Replacements in a nanobody designed against a bacterial N-acetyltransferase domain-containing protein

Target sequence: MLKIRPEALTDIPAIHHVHSLAFGRVNEADLVDALRRVGTLTISLVAVQAQRVVGHIAFSPVTIVSDTAAVEAIGLASMAVLPDYQRQGIGSQLVQAGLATCGKTR

Starting nanobody, numbered sequentially along the chain like the target: QVQLVESGGGLVQAGGSLRLSCAASGYTDSINGMGWYRQAPGKERELVAGIEFDDGDIYYADSVKGRFTISRDNAKNTVYLQMNSLKPEDTAVYYCAAGVVTLFTRYYWGQGTQVTVSS

This is the structural model for those sequences.
């Protein structure tokens, strides 16, 4: 049974692993760690199946600047699902949960 | 906000032991886990051990498994790191960390405590 919840401190190495495997490189995993380190990892959710982190989604602050205003918003920083768990709707569930959480910030 | 106070660092000979403690105060109701990072000179901070408050899940870095034990005082937001069989490679500043989740995810850090292991 898939569960989506906020990250816990003990998930941090597993989150790095999920992004590293999904992208085949460490860049996105390192980005998530960097956002956490500087305090801009605004929303961070894990997808857990059988006590294993199989997916993750991260949101961070962005400023949208126009000629008339600067608007503070929350943007998608990274999302990953372990290769063996892809195409099972986990990514869509992470996005839906992340957007629902963003809606609550209003 | 959350304040974290570490104690227990110091100088010890290789093979020795130290016990670190970290007490959280302030708005602690949303803490979902606490743990220890360390930073050796010229390196990035690395997670050494952590404990999740919701289900009690524990993480150890491979380099410390079998030597370090993290524990939590259930009546307090205090965690401990028992460090046994210390090696010179364990020399670092050790930082307590707390994860706070409300609508947002946020981490708080202590000031750090120096651990020096002499050969």

All structures and binding changes described here came from a computational model's assessment of predicted interfaces, and none was measured.

The first variant was Gly35Phe/Phe104Glu. The nanobody's Gly35, in CDR1, had only grazed target Leu9, while Phe104, in CDR3, had packed against target Thr42 and Thr105. The pair was predicted to be very harmful, and no reliable pose emerged. A ring in place of glycine may have crowded the interface, or a charged glutamate may have suited the threonine patch poorly. The starting nanobody remained the working design.

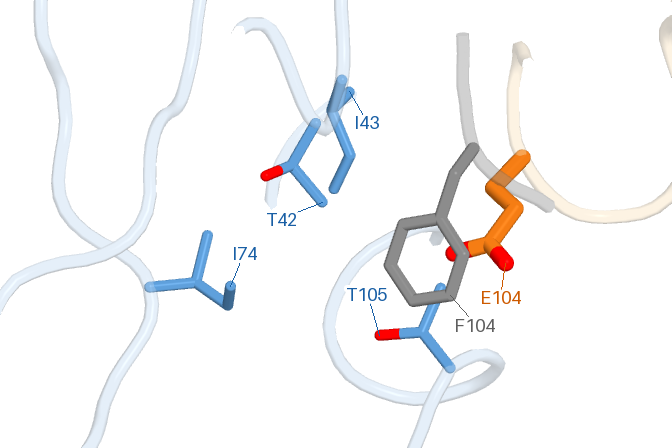
Phe104Glu near target Thr42, Ile43, Ile74 and Thr105, with the old side chain in gray, the new one in orange and target residues in blue. Here and below, any dashes link polar atoms that lie close in one sampled model; the discussion ignores those that don't recur across predictions.

Leu103Asn/Phe104Tyr changed neighboring CDR3 residues, which had rested on target Lys104 and on target Thr42 and Thr105, respectively. Predicted binding was essentially unchanged, and the variant was set aside. Asn103 made only glancing contacts, while Tyr104 packed against the same threonines as before. Keeping an aromatic ring probably preserved what mattered there.

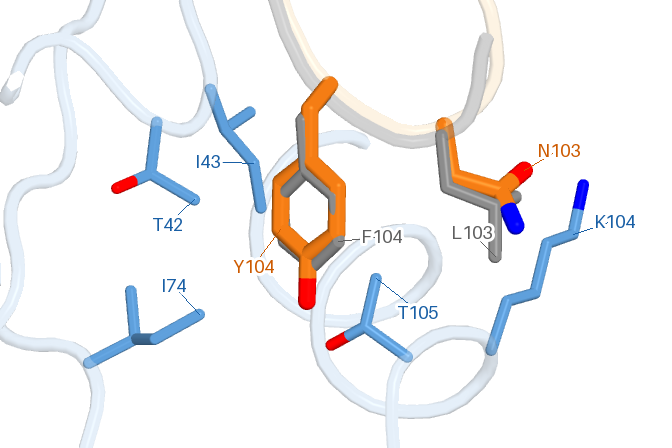
Phe104Tyr and Leu103Asn beside target Thr42, Ile43, Ile74, Lys104 and Thr105.

Next came Gly35Met/Tyr107Lys. Besides the glycine near target Leu9, this replaced a CDR3 tyrosine that had hydrogen-bonded to target Glu7 and packed against Glu7, Leu9, Ile12 and Arg36. Predicted binding was much weaker, with no dependable pose. Lysine could in principle pair with Glu7, but it lacks a broad ring and would bring positive charge near Arg36. Added bulk at position 35 was an equally possible cause.

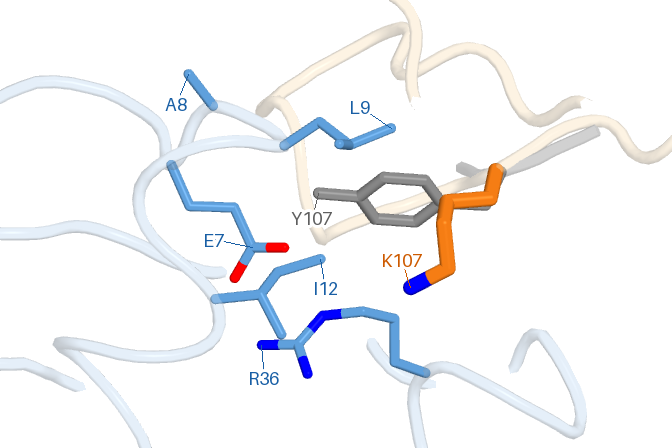
Tyr107Lys, laid onto the earlier design's pose, with target Glu7, Ala8, Leu9, Ile12 and Arg36.

In Glu52Thr/Ala97Trp, the original CDR2 glutamate had packed on target Ala8, close to the like charge of target Asp11, and the CDR3 alanine had brushed target Leu9. The predicted effect was negative. Trp97 reached target Leu9, Ile12 and Arg36, but Thr52 hardly met the target, and the nanobody's Asn32 lost its hydrogen bond to the backbone of target Glu7. The tryptophan may have competed for the surface Tyr107 already used, or the shorter threonine may have given up useful contact.

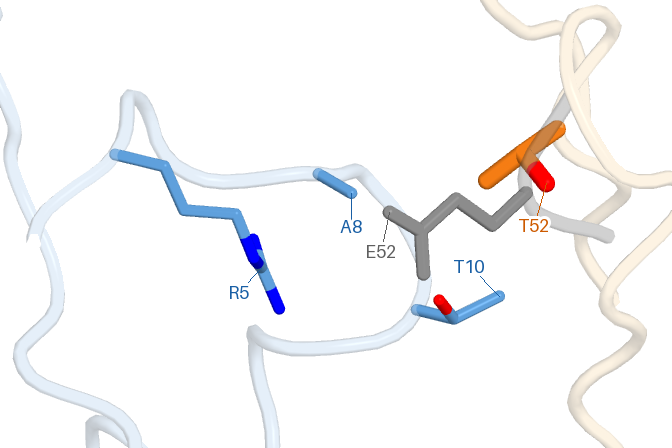
Glu52Thr next to target Arg5, Ala8 and Thr10.

Asn32Asp/Leu103Ile altered the CDR1 asparagine bonded to the backbone of target Glu7 and the leucine lying against target Lys104. This combination was predicted to be harmless but offered no gain, so it was not kept. Asp32 had no stable contact, Ile103 still packed on Lys104, and the nanobody's Glu52 gained hydrogen bonds to target Leu9 and Thr10. Either the Asn32 bond mattered little or the new bonds made up for it.

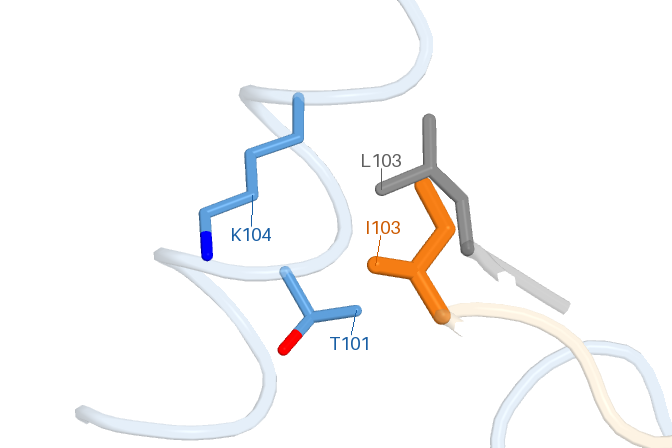
Leu103Ile with target Thr101 and Lys104.

Ile51Phe/Tyr107Thr combined a CDR2 position at the fringe of target Thr10 with the tyrosine that spanned target Glu7, Leu9, Ile12 and Arg36. It was predicted to diminish binding. Phe51 stayed at the fringe, Thr107 only skimmed Arg36, and the nanobody's framework Leu47 came away from target Leu9. Loss of the tyrosine's packing and hydrogen bond seemed the likelier cause, although the replacements were not separated.

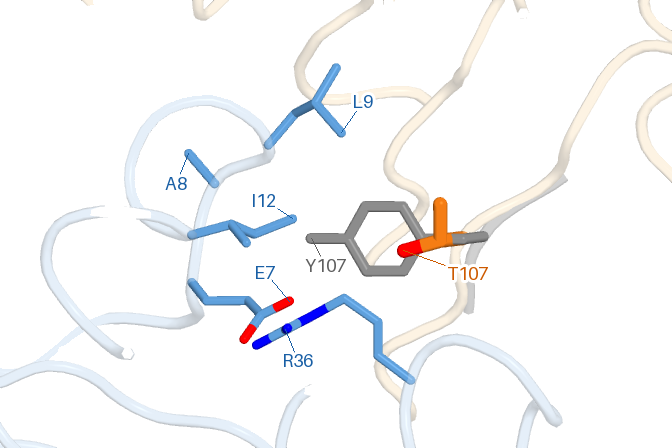
Tyr107Thr among target Glu7, Ala8, Leu9, Ile12 and Arg36.

Tyr59Trp was a single replacement in CDR2, where the tyrosine had lain against Thr10 and Pro13 in a target helix. Predicted binding was stronger, and this became the working design. Trp59 packed on the same residues, and its larger ring plausibly covered the proline and the threonine methyl group better. Elsewhere, the nanobody's Glu52 gained hydrogen bonds to the backbone of target Leu9 and Thr10 and to the Thr10 side chain, though these had appeared before without a net benefit. The nanobody's Asn32, Val101 and Leu103 lost their respective holds on target Glu7, Pro6 and Lys104.

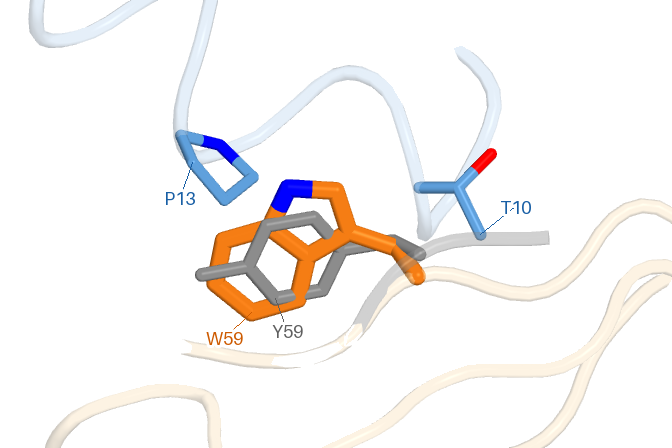
Tyr59Trp against target Thr10 and Pro13.

Gly99Leu/Leu103Glu followed, both in CDR3. Gly99 had scarcely reached target Leu9, and Leu103 now only grazed target Ile43, Thr101 and Lys104. The pair was predicted to boost binding, and both replacements joined Trp59 in the working design. Leu99 packed on target Ala8 and Leu9, while Glu103 lay against target Lys104. The nanobody's Val101 shifted from target Glu7 back to Pro6, its Phe104 gained target Thr101, and its Thr105 lost packing on target Leu41. Leucine probably filled a nonpolar gap, and glutamate may have suited the nearby lysine, but this variant could not divide the credit.

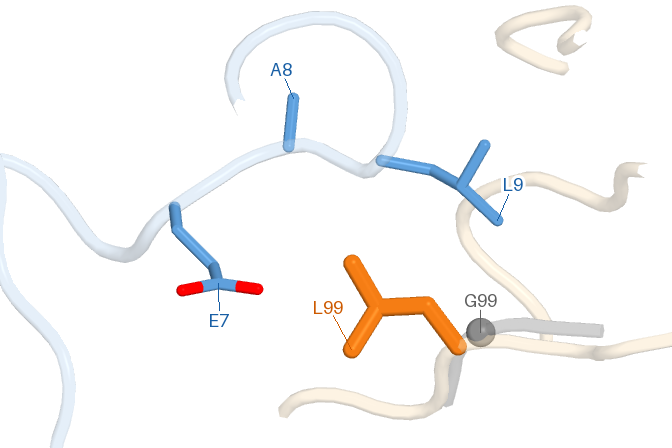
Gly99Leu beside target Glu7, Ala8 and Leu9.

Gly50Tyr/Thr105Leu replaced a CDR2 glycine lightly touching target Leu9 and Thr10, and a CDR3 threonine whose backbone hydrogen-bonded to that of Thr42 in a target strand. The predicted effect was strongly negative, and the model found no convincing pose. Both replacements added bulk, so either could have kept the nanobody from seating closely.

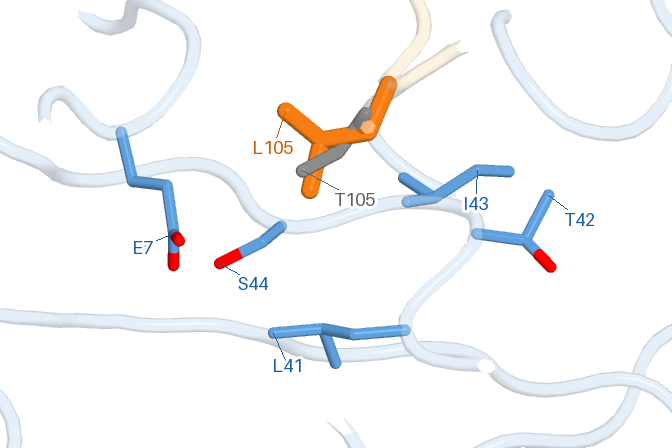
Thr105Leu with target Glu7, Leu41, Thr42, Ile43 and Ser44.

Tyr107Val changed only the tyrosine that bonded to target Glu7 and packed on Glu7, Leu9, Ile12 and Arg36. It was predicted to diminish binding sharply. Of those partners, Val107 kept just Arg36. The nanobody's Thr105 picked up target Glu7, but its Arg45, Leu47 and Glu103 lost their packing on target Arg37, Leu9 and Lys104, respectively. Such scattered losses suggested that the tyrosine helped position the whole nanobody, which a short nonpolar side chain could not do.

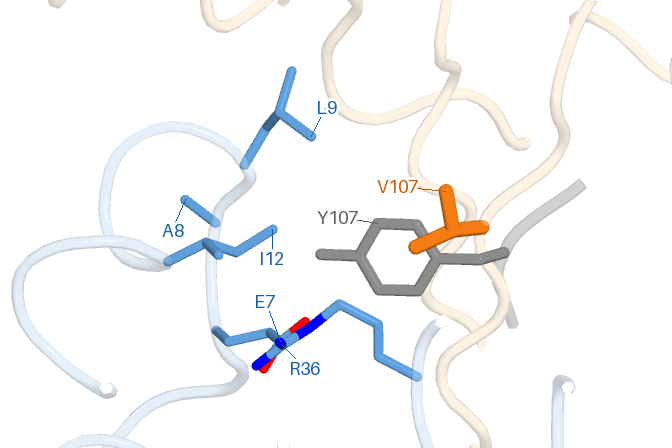
Tyr107Val near target Glu7, Ala8, Leu9, Ile12 and Arg36.

Thr105Val/Tyr107Val paired that same replacement with a change to the threonine bonded to the backbone of target Thr42. Against the working design, predicted binding was far weaker. The pose shifted, with Val105 making its backbone bond to target Leu41 instead, Val107 bonding to the backbone of target Arg36, and the nanobody's Phe104 reaching target Gly39 and Thr40. Framework packing on target Arg37 and Leu9 was lost again, along with the bond from the nanobody's Glu52 to the target Thr10 side chain. The new contacts apparently could not compensate for the missing tyrosine.

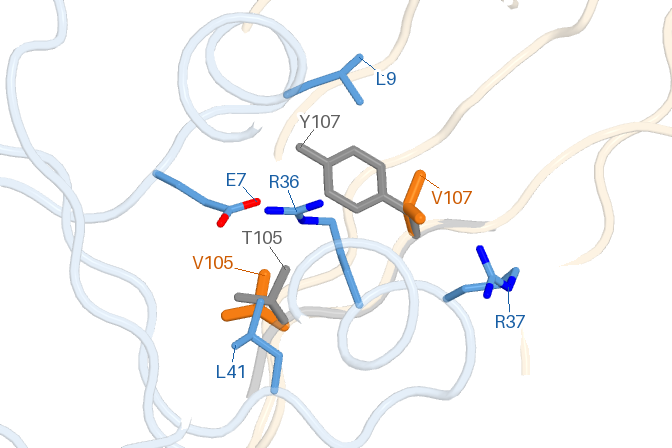
Tyr107Val and Thr105Val, with the old binder laid onto the new pose, near target Glu7, Leu9, Arg36, Arg37 and Leu41.

Gly33Phe/Ile51Thr involved CDR1 and CDR2 residues that had been in marginal contact with target Leu9 and Thr10, respectively. The variant was predicted to be severely harmful and gave no trustworthy pose. Such slight contacts did not explain the result. Phenylalanine may have lacked room, or threonine may have weakened the nanobody's own packing beneath CDR2.

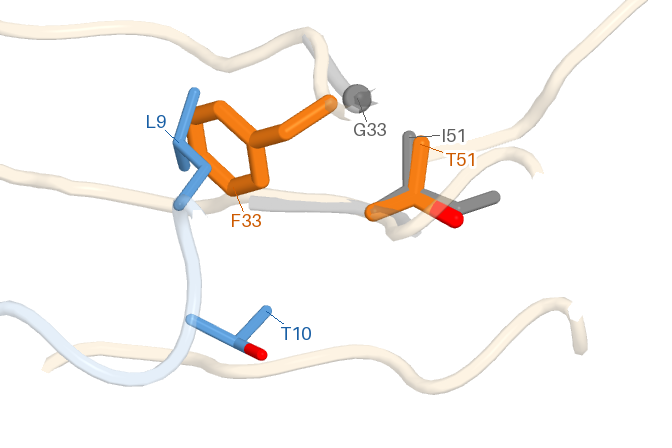
Gly33Phe and Ile51Thr, laid onto the earlier design's pose, with target Leu9 and Thr10.

Glu103Gly removed the side chain resting on target Lys104. The predicted effect was neutral, and the working design kept Glu103. Gly103 only brushed target Thr101 and Thr105, while the nanobody's Phe104 traded target Thr101 for Ile74. The lysine contact therefore seemed dispensable, which pointed to Leu99 as the likelier source of the earlier paired gain.

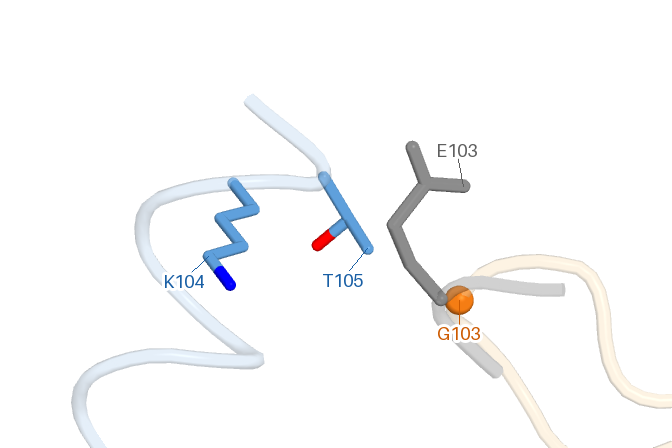
Glu103Gly beside target Lys104 and Thr105.

Tyr107Arg put a long, positive side chain in place of the ring lying among target Glu7, Leu9, Ile12 and Arg36. Predicted binding became much weaker, and no reliable pose was obtained. Any attraction to Glu7 apparently failed to offset the lost ring packing, and target Arg36 may have repelled the new charge.

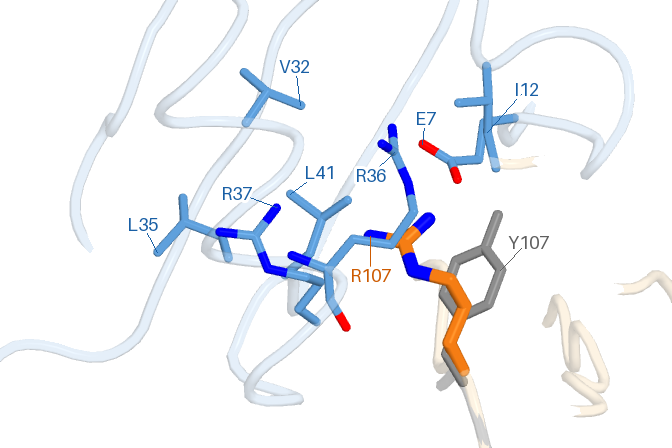
Tyr107Arg, laid onto the earlier design's pose, with target Glu7, Ile12, Val32, Leu35, Arg36, Arg37 and Leu41.

Thr105Tyr enlarged the residue whose backbone paired with that of target Thr42. This replacement alone was predicted to be highly harmful, leaving the pose unresolved. A backbone hydrogen bond needs the chains to approach closely, and a large ring probably prevented that. The earlier variant containing Leu105 fitted the same reading.

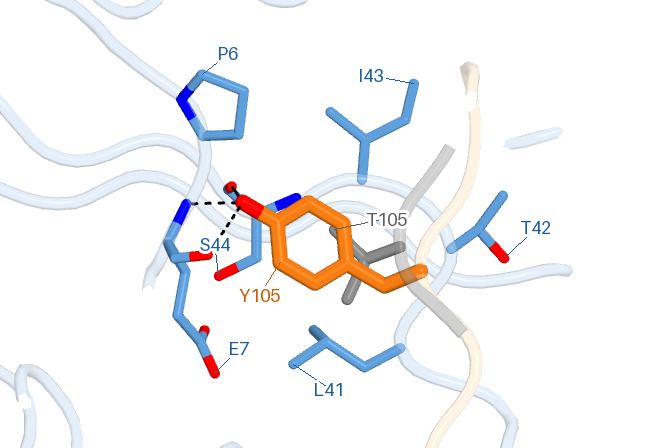
Thr105Tyr among target Pro6, Glu7, Leu41, Thr42, Ile43 and Ser44.

Met34Glu/Asp57Leu changed a CDR1 methionine barely in reach of target Leu9 and a CDR2 aspartate barely in reach of target Thr10. The pair was predicted to be helpful and was carried into the working design. Glu34 and Leu57 remained just as peripheral, so the contacts did not explain the gain, and neither replacement could be credited alone.

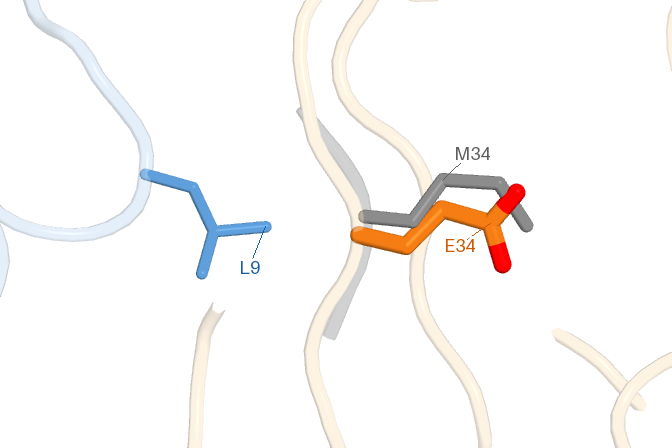
Met34Glu near target Leu9.

That design, carrying Met34Glu/Asp57Leu/Tyr59Trp/Gly99Leu/Leu103Glu, was the best overall. Its predicted binding was far stronger than that of the starting nanobody, and its interface was modelled with confidence.

Final sequence: QVQLVESGGGLVQAGGSLRLSCAASGYTDSINGEGWYRQAPGKERELVAGIEFDDGLIWYADSVKGRFTISRDNAKNTVYLQMNSLKPEDTAVYYCAALVVTEFTRYYWGQGTQVTVSS

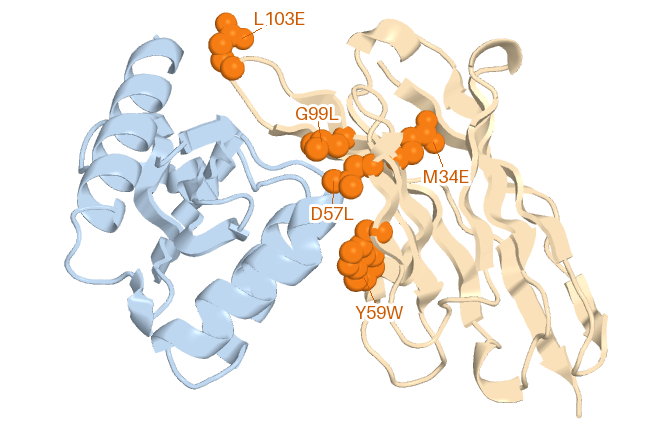
The whole final complex, with the target in pale blue, the nanobody in pale orange and the side chains that differ from the start as orange spheres.

Taken together, the predictions favored a nanobody that covered the target from Pro6 to Pro13 and held CDR3 against the strand at target Thr42. The clearest preference was for tyrosine at nanobody position 107, hydrogen-bonding to target Glu7 and packing on Leu9, Ile12 and Arg36. Tryptophan at 59 suited target Thr10 and Pro13, and leucine at 99 probably suited target Ala8 and Leu9. Position 105 appeared to need a compact residue, best the original threonine, to keep the backbone pairing with target Thr42. An aromatic ring at 104 fitted target Thr42 and Thr105, whereas 103 tolerated very different side chains.

The favored design also retained Glu52, hydrogen-bonded to target Leu9 and Thr10, and Val101 on target Pro6. In its framework, Leu47 lay on target Leu9 and Pro13, and Arg45 and Trp109 on target Arg37. Its Glu34 and Leu57 were supported only as a pair. The predictions argued against short or positively charged residues at nanobody position 107 and against bulk at 105. They also cautioned against large side chains in place of the nanobody's Gly33, Gly35, Gly50 or Ala97, and against glutamate at 104, although each of those was tried only alongside another replacement.